# Mutating a nanobody against Trypanosoma acylphosphatase

The target, acylphosphatase from Trypanosoma: MSQQGSEETRTSSSALQKKSNMIVRCHAFVRGRVQGVFYRKYAHKTAEELGLRGWVQNLPDGRVEWVAEGTRENIDSFVKWCHGGSPKARVEGVDVTTVAEGIKYSFERFEIRR

The starting binder, a 122-residue nanobody: QVQLVESGGGSVQAGGSLRLSCAASGSISSINAMGWYRQAPGKQRELVAAILSNGIAFYADFVKGRFTISRDNAKNTVYLQMNSLKPEDTAVYYCKAQDVIPGPSISFEDYWGQGTQVTVSS

Predicted structure:
């Protein structure tokens, strides 16, 4: 039985670059005055600028729900944007419910769902 | 029609600094995002940094804290402070502004400057 695998778990430059290029999927809900203020339109444009794929939709309870896939850095930037939202939005919080790492893209683009 | 004028480019040795400016003028409705993209010969244009009207900024991975984007909303002007410049930063830097056209369903119109050359020699 080989126990030398501990050196194989060591982080290298290749592993660090692979981790930064890893695709994650994030699922979140946005609370606040976030409907009727073009939140989804601005989210769509921002996600496109960040190369994200997924969707955003209004929920009947007044929240906005989204799923986004992309690099961890671009997902983090999108979450940061979500806290500010569109100009007339008043975001009270962004609730990230799941983050799946090391996934393959499930979507071809970022879309507004109705 | 919106016009974007970049300035502040030039030549610098590796490790040096440059500050880019870009002013938007013309028939501006409302500017949401302003930012900088770059294009080296034979490569595709890539995002460097962008900043929203509310001050939230985004940076490409290769920036690694070396650049800082800022804006003056009153002047419709965006700045890029570039420190610790590397030869790999050599490119034409383009300003982009995102004009928001109000209506029943808003739309976005993107405008680009003509670009300013940044050259970093080793």
């Amino acid at each position: 039985m080989s126990q030398q695998g501990s050196e194989e778990t060591r982080t290298s430059s290749s592993a660090l670059q692979k981790k930064s290029n890893m695709i994650v999927r994030c699922h979140a809900f946005v609370r606040g005055r976030v409907q009727g203020v073009f939140y989804r339109k601005y989210a769509h444009k921002t996600a496109e600028e960040l190369g994200l794929r997924g969707w955003v939709q209004n929920l009947p309870d007044g929240r906005v729900e989204w799923v986004a896939e992309g690099t961890r850095e671009n997902i983090d930037s999108f979450v940061k944007w979500c806290h500010g939202g569109s100009p007339k939005a008043r975001v009270e919080g962004v609730d990230v419910t799941t983050v799946a790492e090391g996934i393959k893209y499930s979507f071809e683009r970022f879309e507004i769902r109705r | 029609q919106v016009q974007l004028v970049e300035s502040g480019g030039g030549s610098v040795q590796a490790g040096g600094s440059l500050r880019l400016s870009c002013a938007a003028s013309g028939s501006i409705s409302s500017i949401n995002a302003m930012g900088w993209y770059r294009q080296a010969p034979g490569k595709q244009r890539e995002l460097v940094a962008a900043i929203l009207s509310n001050g939230i900024a985004f940076y490409a991975d290769f920036v690694k804290g070396r650049f800082t984007i800022s804006r003056d909303n009153a002047k419709n002007t965006v700045y890029l402070q570039m420190n610790s410049l590397k030869p790999e930063d050599t490119a034409v830097y383009y300003c982009k502004a995102q004009d928001v056209i109000p209506g029943p369903s808003i739309s976005f119109e993107d405008y680009w400057g003509q670009g300013t050359q940044v050259t970093v020699s080793s």

The site is mostly helical. It includes the target's charged Lys41, Lys45 and Glu49 and its aromatic Tyr42 and Trp81, with Phe38 in an adjoining loop. The binder's three variable loops are called CDR1, CDR2 and CDR3, and numbering is sequential along each chain. All structures and binding effects here come from computation, not measurement.

## N32I and F108D

The binder's Asn32 (CDR1) rests against target Tyr42, and its Phe108 (CDR3) against target Lys41, Tyr42 and Lys45. Do N32I and F108D enhance binding?

No, they greatly reduce predicted binding, and no reliable bound structure emerges. Trading a broad ring for a small carboxylate probably sacrifices packing, though either mutation could be responsible.

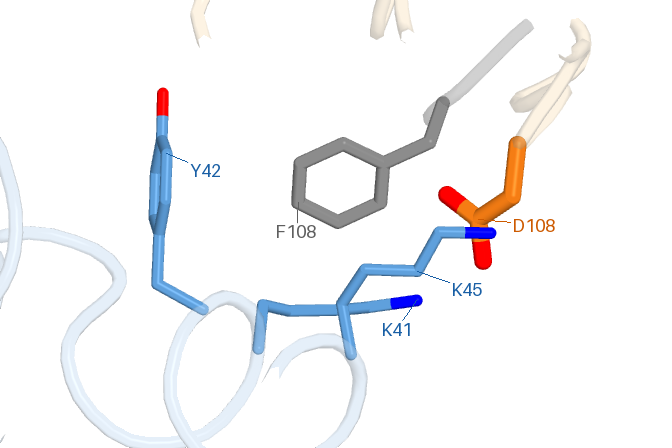
F108D laid onto the earlier pose, with the old side chain gray, the new one orange, and target Lys41, Tyr42 and Lys45 blue. Throughout, dashed lines are the polar contacts of just the one model drawn; some don't hold up in repeat predictions, and the text doesn't count them.

## I106L and F108L

Near Phe108 in CDR3, the binder's Ile106 touches target Phe38, Lys41 and Tyr42. Do I106L and F108L render the binder less effective?

Yes, it is predicted to be far less effective, and its placement becomes uncertain. Both positions remain hydrophobic, which suggests that shape matters at one or both.

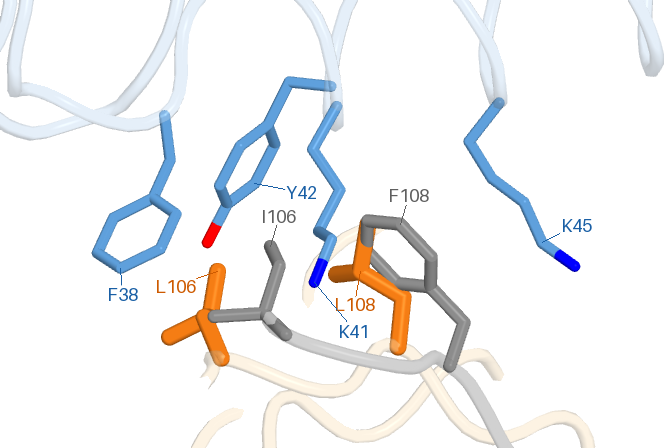
I106L and F108L with target Phe38, Lys41, Tyr42 and Lys45.

## I106F

Could I106F, which puts a ring where the binder's isoleucine meets target Phe38, Lys41 and Tyr42, cost the binder some of its grip?

Yes, the modelled grip loosens sharply, leaving no dependable complex. The larger side chain may be hard to accommodate in the binder as it stands.

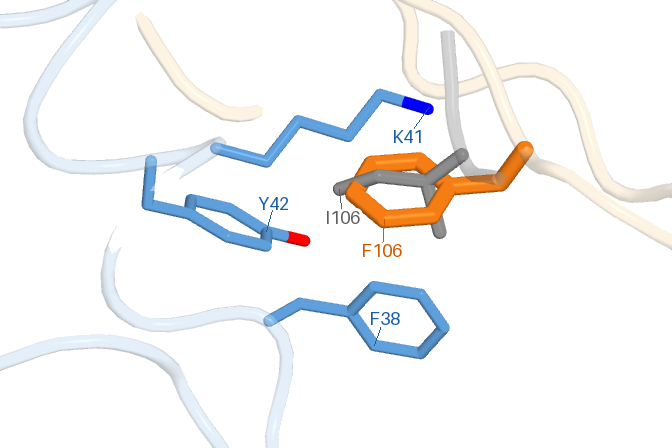
I106F beside target Phe38, Lys41 and Tyr42.

## L52T and D110Y

The binder's Leu52 (CDR2) leans on target Trp81. Its Asp110 (CDR3) forms a salt bridge with target Lys45 but lies near the similarly charged target Glu49. Is L52T with D110Y favourable or unfavourable?

Strongly unfavourable, the prediction says, with no clear binding position. Losing the salt bridge, the leucine's packing or both may outweigh any relief from repulsion.

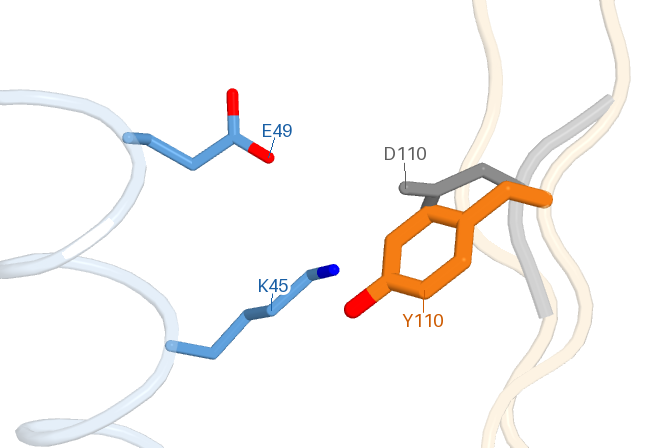
D110Y laid onto the earlier pose, with target Lys45 and Glu49.

## N32Y and G103Q

The binder's Asn32 contacts target Tyr42, while its Gly103 (CDR3) has no lasting partner. Weaker or stronger: the binder with N32Y and G103Q?

Weaker, as computed. The binder shifts, and its Tyr32 keeps the Tyr42 contact while adding hydrogen bonds to target Thr46 and Trp81. Its Gln103 finds no steady contact. These contacts do not explain the loss; perhaps the loop needs glycine's flexibility.

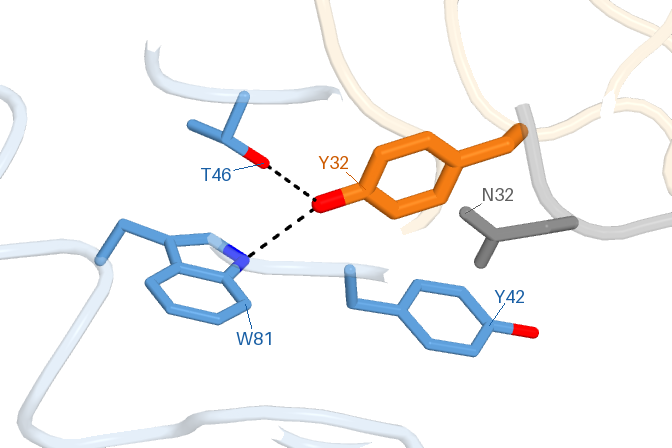
N32Y among target Tyr42, Thr46 and Trp81.

## N32D and F108P

The binder's Asn32 and Phe108 both touch target Tyr42, and Phe108 also reaches target Lys41 and Lys45. What would you expect from N32D with F108P?

Expect much weaker binding; the mutant cannot be placed reliably. Proline removes the aromatic surface and constrains the backbone, a plausible cause, although the new charge at position 32 may contribute.

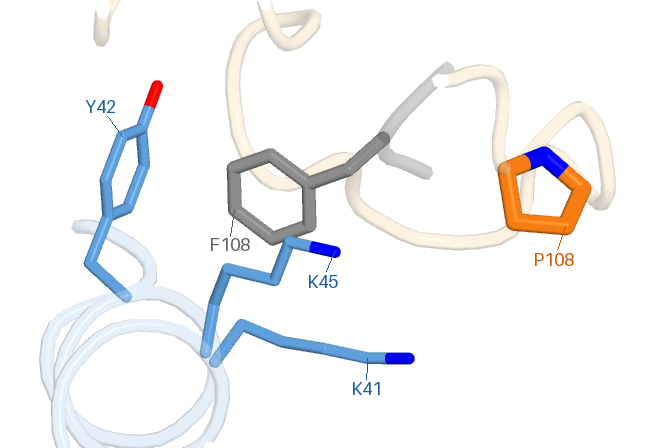
F108P laid onto the earlier pose, with target Lys41, Tyr42 and Lys45.

## K96N

The binder's Lys96 (CDR3) makes a salt bridge with target Glu49. Does K96N enhance binding?

No, predicted binding falls steeply, with no convincing complex. Short, neutral asparagine cannot replace the charge pair, and may leave the repulsion between binder Asp110 and target Glu49 uncompensated.

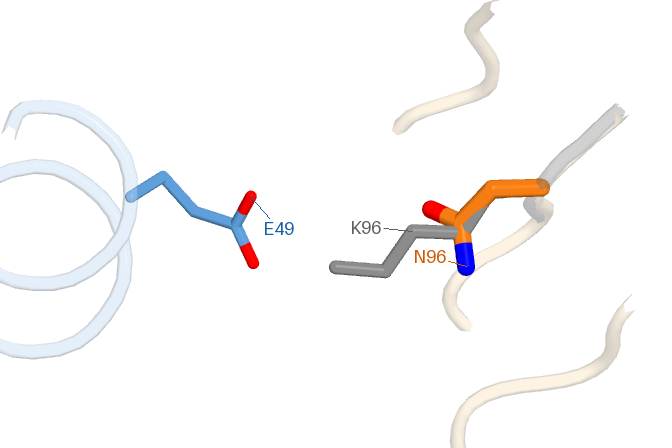
K96N laid onto the earlier pose, with target Glu49.

## I56V

The binder's Ile56 (CDR2) lies against target Lys80. Does I56V render the binder less effective?

No, it is computed to be about equally effective. In a shifted pose, binder Val56 touches target Lys80 and Trp81, binder Phe58 reaches target Thr46, and binder Asp61 stops packing against target Glu73. A smaller branched side chain apparently suffices, but the starting sequence remains the best design so far.

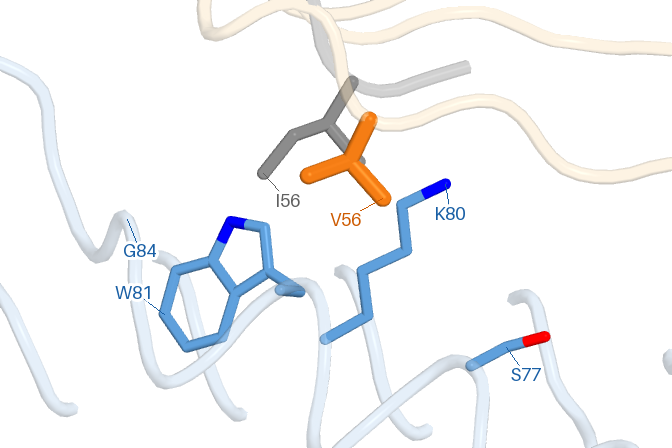
I56V with target Ser77, Lys80, Trp81 and Gly84.

## F108Y and D110Q

The binder's Phe108 covers target Lys41, Tyr42 and Lys45, and its Asp110 pairs with that last lysine. Could F108Y and D110Q cost the binder some grip?

Yes, the predicted grip loosens greatly, and the bound arrangement is unclear. The added hydroxyl may fit poorly, or the lost salt bridge may be decisive.

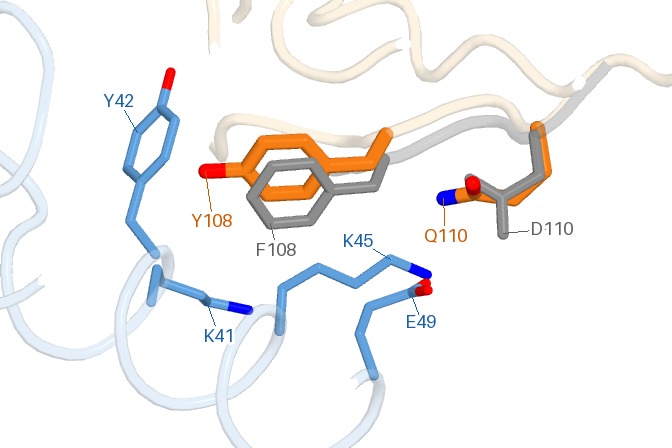
F108Y and D110Q laid onto the earlier pose, with target Lys41, Tyr42, Lys45 and Glu49.

## N32Y and Q98N

The binder's Asn32 sits against target Tyr42, and its Gln98 (CDR3) against target Lys45. Is N32Y with Q98N favourable or unfavourable?

Highly favourable in the prediction, making this the best design so far. Both new residues touch target Lys45. Binder Tyr32 also lies on target Tyr42 and hydrogen-bonds to target Thr46 and Trp81, while binder Asn98 hydrogen-bonds to target Glu49. The binder resettles: its Ala33 meets target Glu49, its Ile56 replaces its Phe58 against target Trp81, and its Phe108 leaves target Lys41.

The added hydrogen bonds probably help. However, N32Y also appears in the weaker G103Q mutant and is never tested alone, so the credit belongs to the pair.

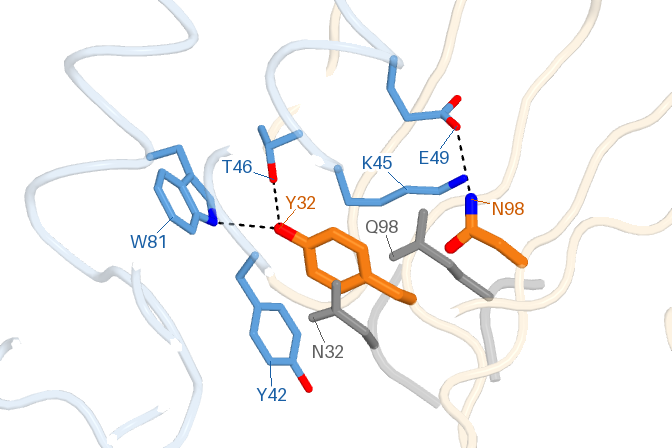
N32Y and Q98N with target Tyr42, Lys45, Thr46, Glu49 and Trp81.

## N54G and S105N

The binder's Asn54 (CDR2) only grazes target Trp81, and its Ser105 (CDR3) hydrogen-bonds to target Lys41. Weaker or stronger: the binder with N54G and S105N added?

Stronger, as modelled, and both mutations are kept. Binder Gly54 has no steady contact, and binder Asn105 bonds to the same lysine. The contacts offer no clear explanation, though glycine might ease a turn in CDR2.

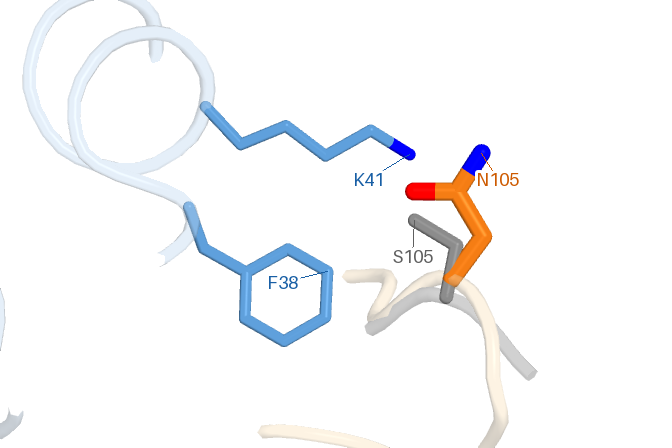
S105N near target Phe38 and Lys41.

## F108S

In the best design so far, Phe108 rests on target Tyr42 and Lys45. What would you expect from F108S?

Expect far weaker binding, with no trustworthy pose. This mutant isolates position 108: small, polar serine presumably cannot replace a ring's packing against the target's tyrosine and the hydrocarbon stretch of its lysine.

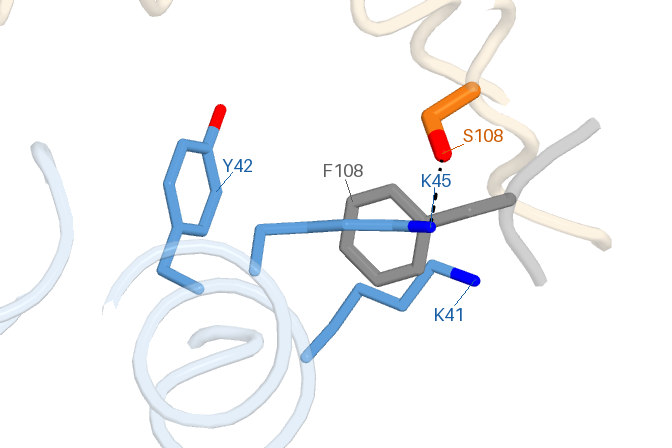
F108S with target Lys41, Tyr42 and Lys45.

## F58R

The binder's Phe58 (CDR2) now touches target Glu49 and Leu50. Does F58R enhance binding?

Yes, it enhances predicted binding and is carried forward. Binder Arg58 keeps the contact with target Leu50 and hydrogen-bonds to the backbone of target Glu49, while binder Leu52 trades target Trp81 for Glu49. Arginine likely suits this helix end because its long chain can pack while its tip donates a hydrogen bond.

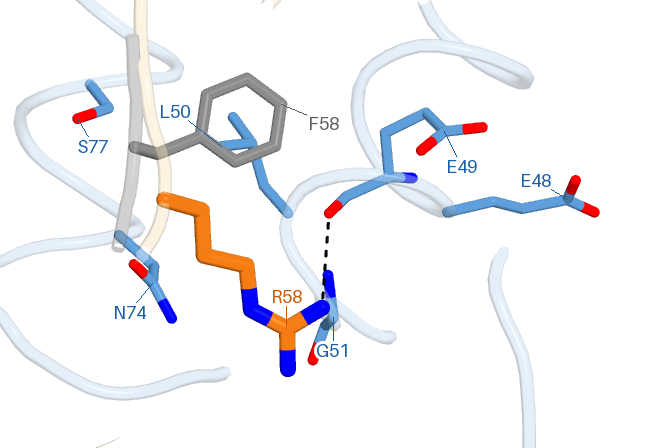
F58R with target Glu48, Glu49, Leu50, Gly51, Asn74 and Ser77.

## I106F in the updated binder

The binder's Ile106 contacts target Phe38, Lys41 and Tyr42, and also makes a backbone hydrogen bond to that lysine. Does I106F render this binder less effective?

No, it is predicted to be about equally effective, and isoleucine stays. Phenylalanine preserves all those contacts. The same mutation fares very badly in the starting binder, so the intervening mutations may have made room for the ring.

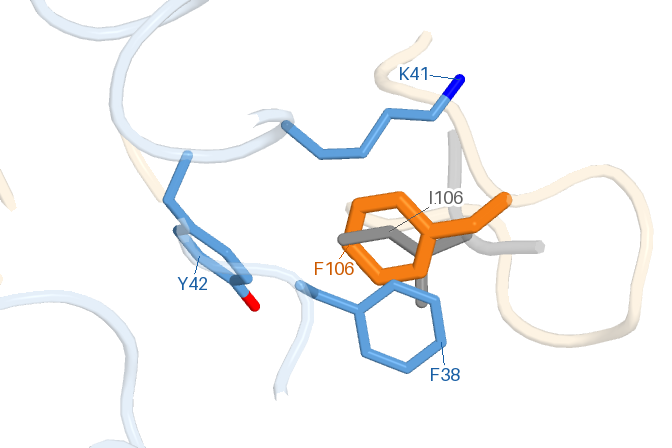
I106F facing target Phe38, Lys41 and Tyr42.

## A33Y

The binder's Ala33 (CDR1) sits against target Glu49. Could A33Y cost the binder some grip?

Yes, the computed grip loosens greatly. Binder Tyr33 touches and hydrogen-bonds to target Glu49, and binder Lys96 regains its salt bridge there. Yet the binder's Leu52 loses its packing on that glutamate, and its Asn98 loses its hydrogen bond. The bulky ring seems to displace interactions worth more than those it brings.

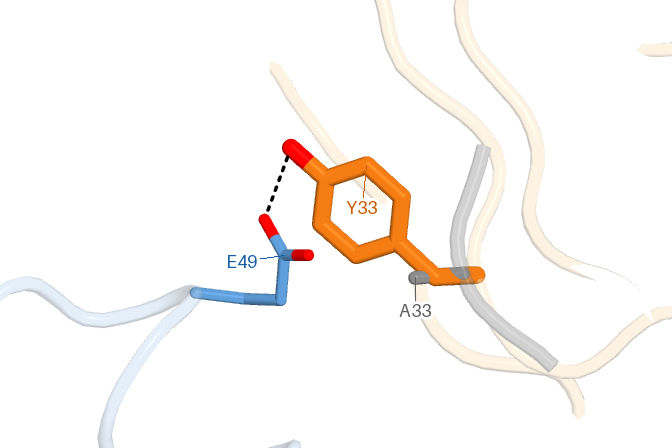
A33Y beside target Glu49.

## I56K and N98A

The binder's Ile56 nestles against target Ser77, Lys80 and Trp81, and its Asn98 hydrogen-bonds to target Glu49. Is I56K with N98A favourable or unfavourable?

Very unfavourable, by prediction. Binder Lys56 touches only target Lys80, a like charge, and binder Ala98 merely brushes target Lys45 and Glu49. Binder Lys96 regains its salt bridge but comes near the positive target Lys45. Lost packing, the missing hydrogen bond and repulsion could all contribute.

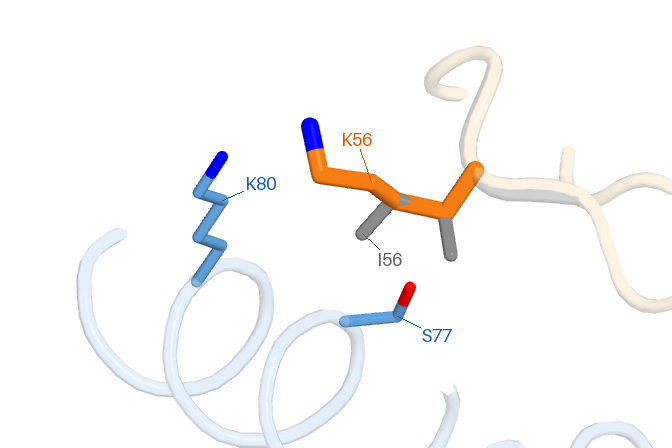
I56K with target Ser77 and Lys80, the old binder laid onto the new pose.

## The best design overall

The best design carries N32Y, N54G, F58R, Q98N and S105N: QVQLVESGGGSVQAGGSLRLSCAASGSISSIYAMGWYRQAPGKQRELVAAILSGGIARYADFVKGRFTISRDNAKNTVYLQMNSLKPEDTAVYYCKANDVIPGPNISFEDYWGQGTQVTVSS

It is predicted to bind far better than the starting nanobody, with a confidently modelled interface.

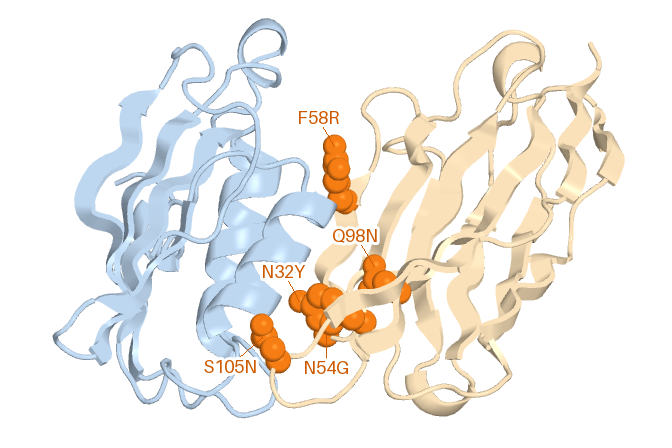
The final complex, with the target pale blue, the binder pale orange and the side chains that differ from the start as orange spheres.

## What this target wants from a binder

The predictions favour hydrophobic CDR3 side chains over target Phe38, Lys41, Tyr42 and Lys45. Isoleucine is the safer choice at binder position 106, where tolerance of phenylalanine depends on the rest of the sequence. Keep binder Phe108 for packing and Asp110 for its salt bridge to target Lys45, although Asp110 is only ever mutated in pairs.

They also favour side chains that combine close fit with hydrogen bonding: binder Tyr32 toward target Thr46 and Trp81, together with binder Asn98 toward target Glu49, and binder Arg58 toward that glutamate's backbone. Around these, the preferred binder has a small Ala33, aliphatic side chains at 52 and 56, and the Gly54 and Asn105 pair.

The modelled results argue against replacing binder Phe108, putting a bulky ring at 33 or, at least in the starting binder, removing the charge at 96. Paired mutations also cast doubt on lysine at 56, alanine at 98 and glutamine at 103. A new hydrogen bond does not ensure better predicted binding, particularly when neighbouring contacts are lost.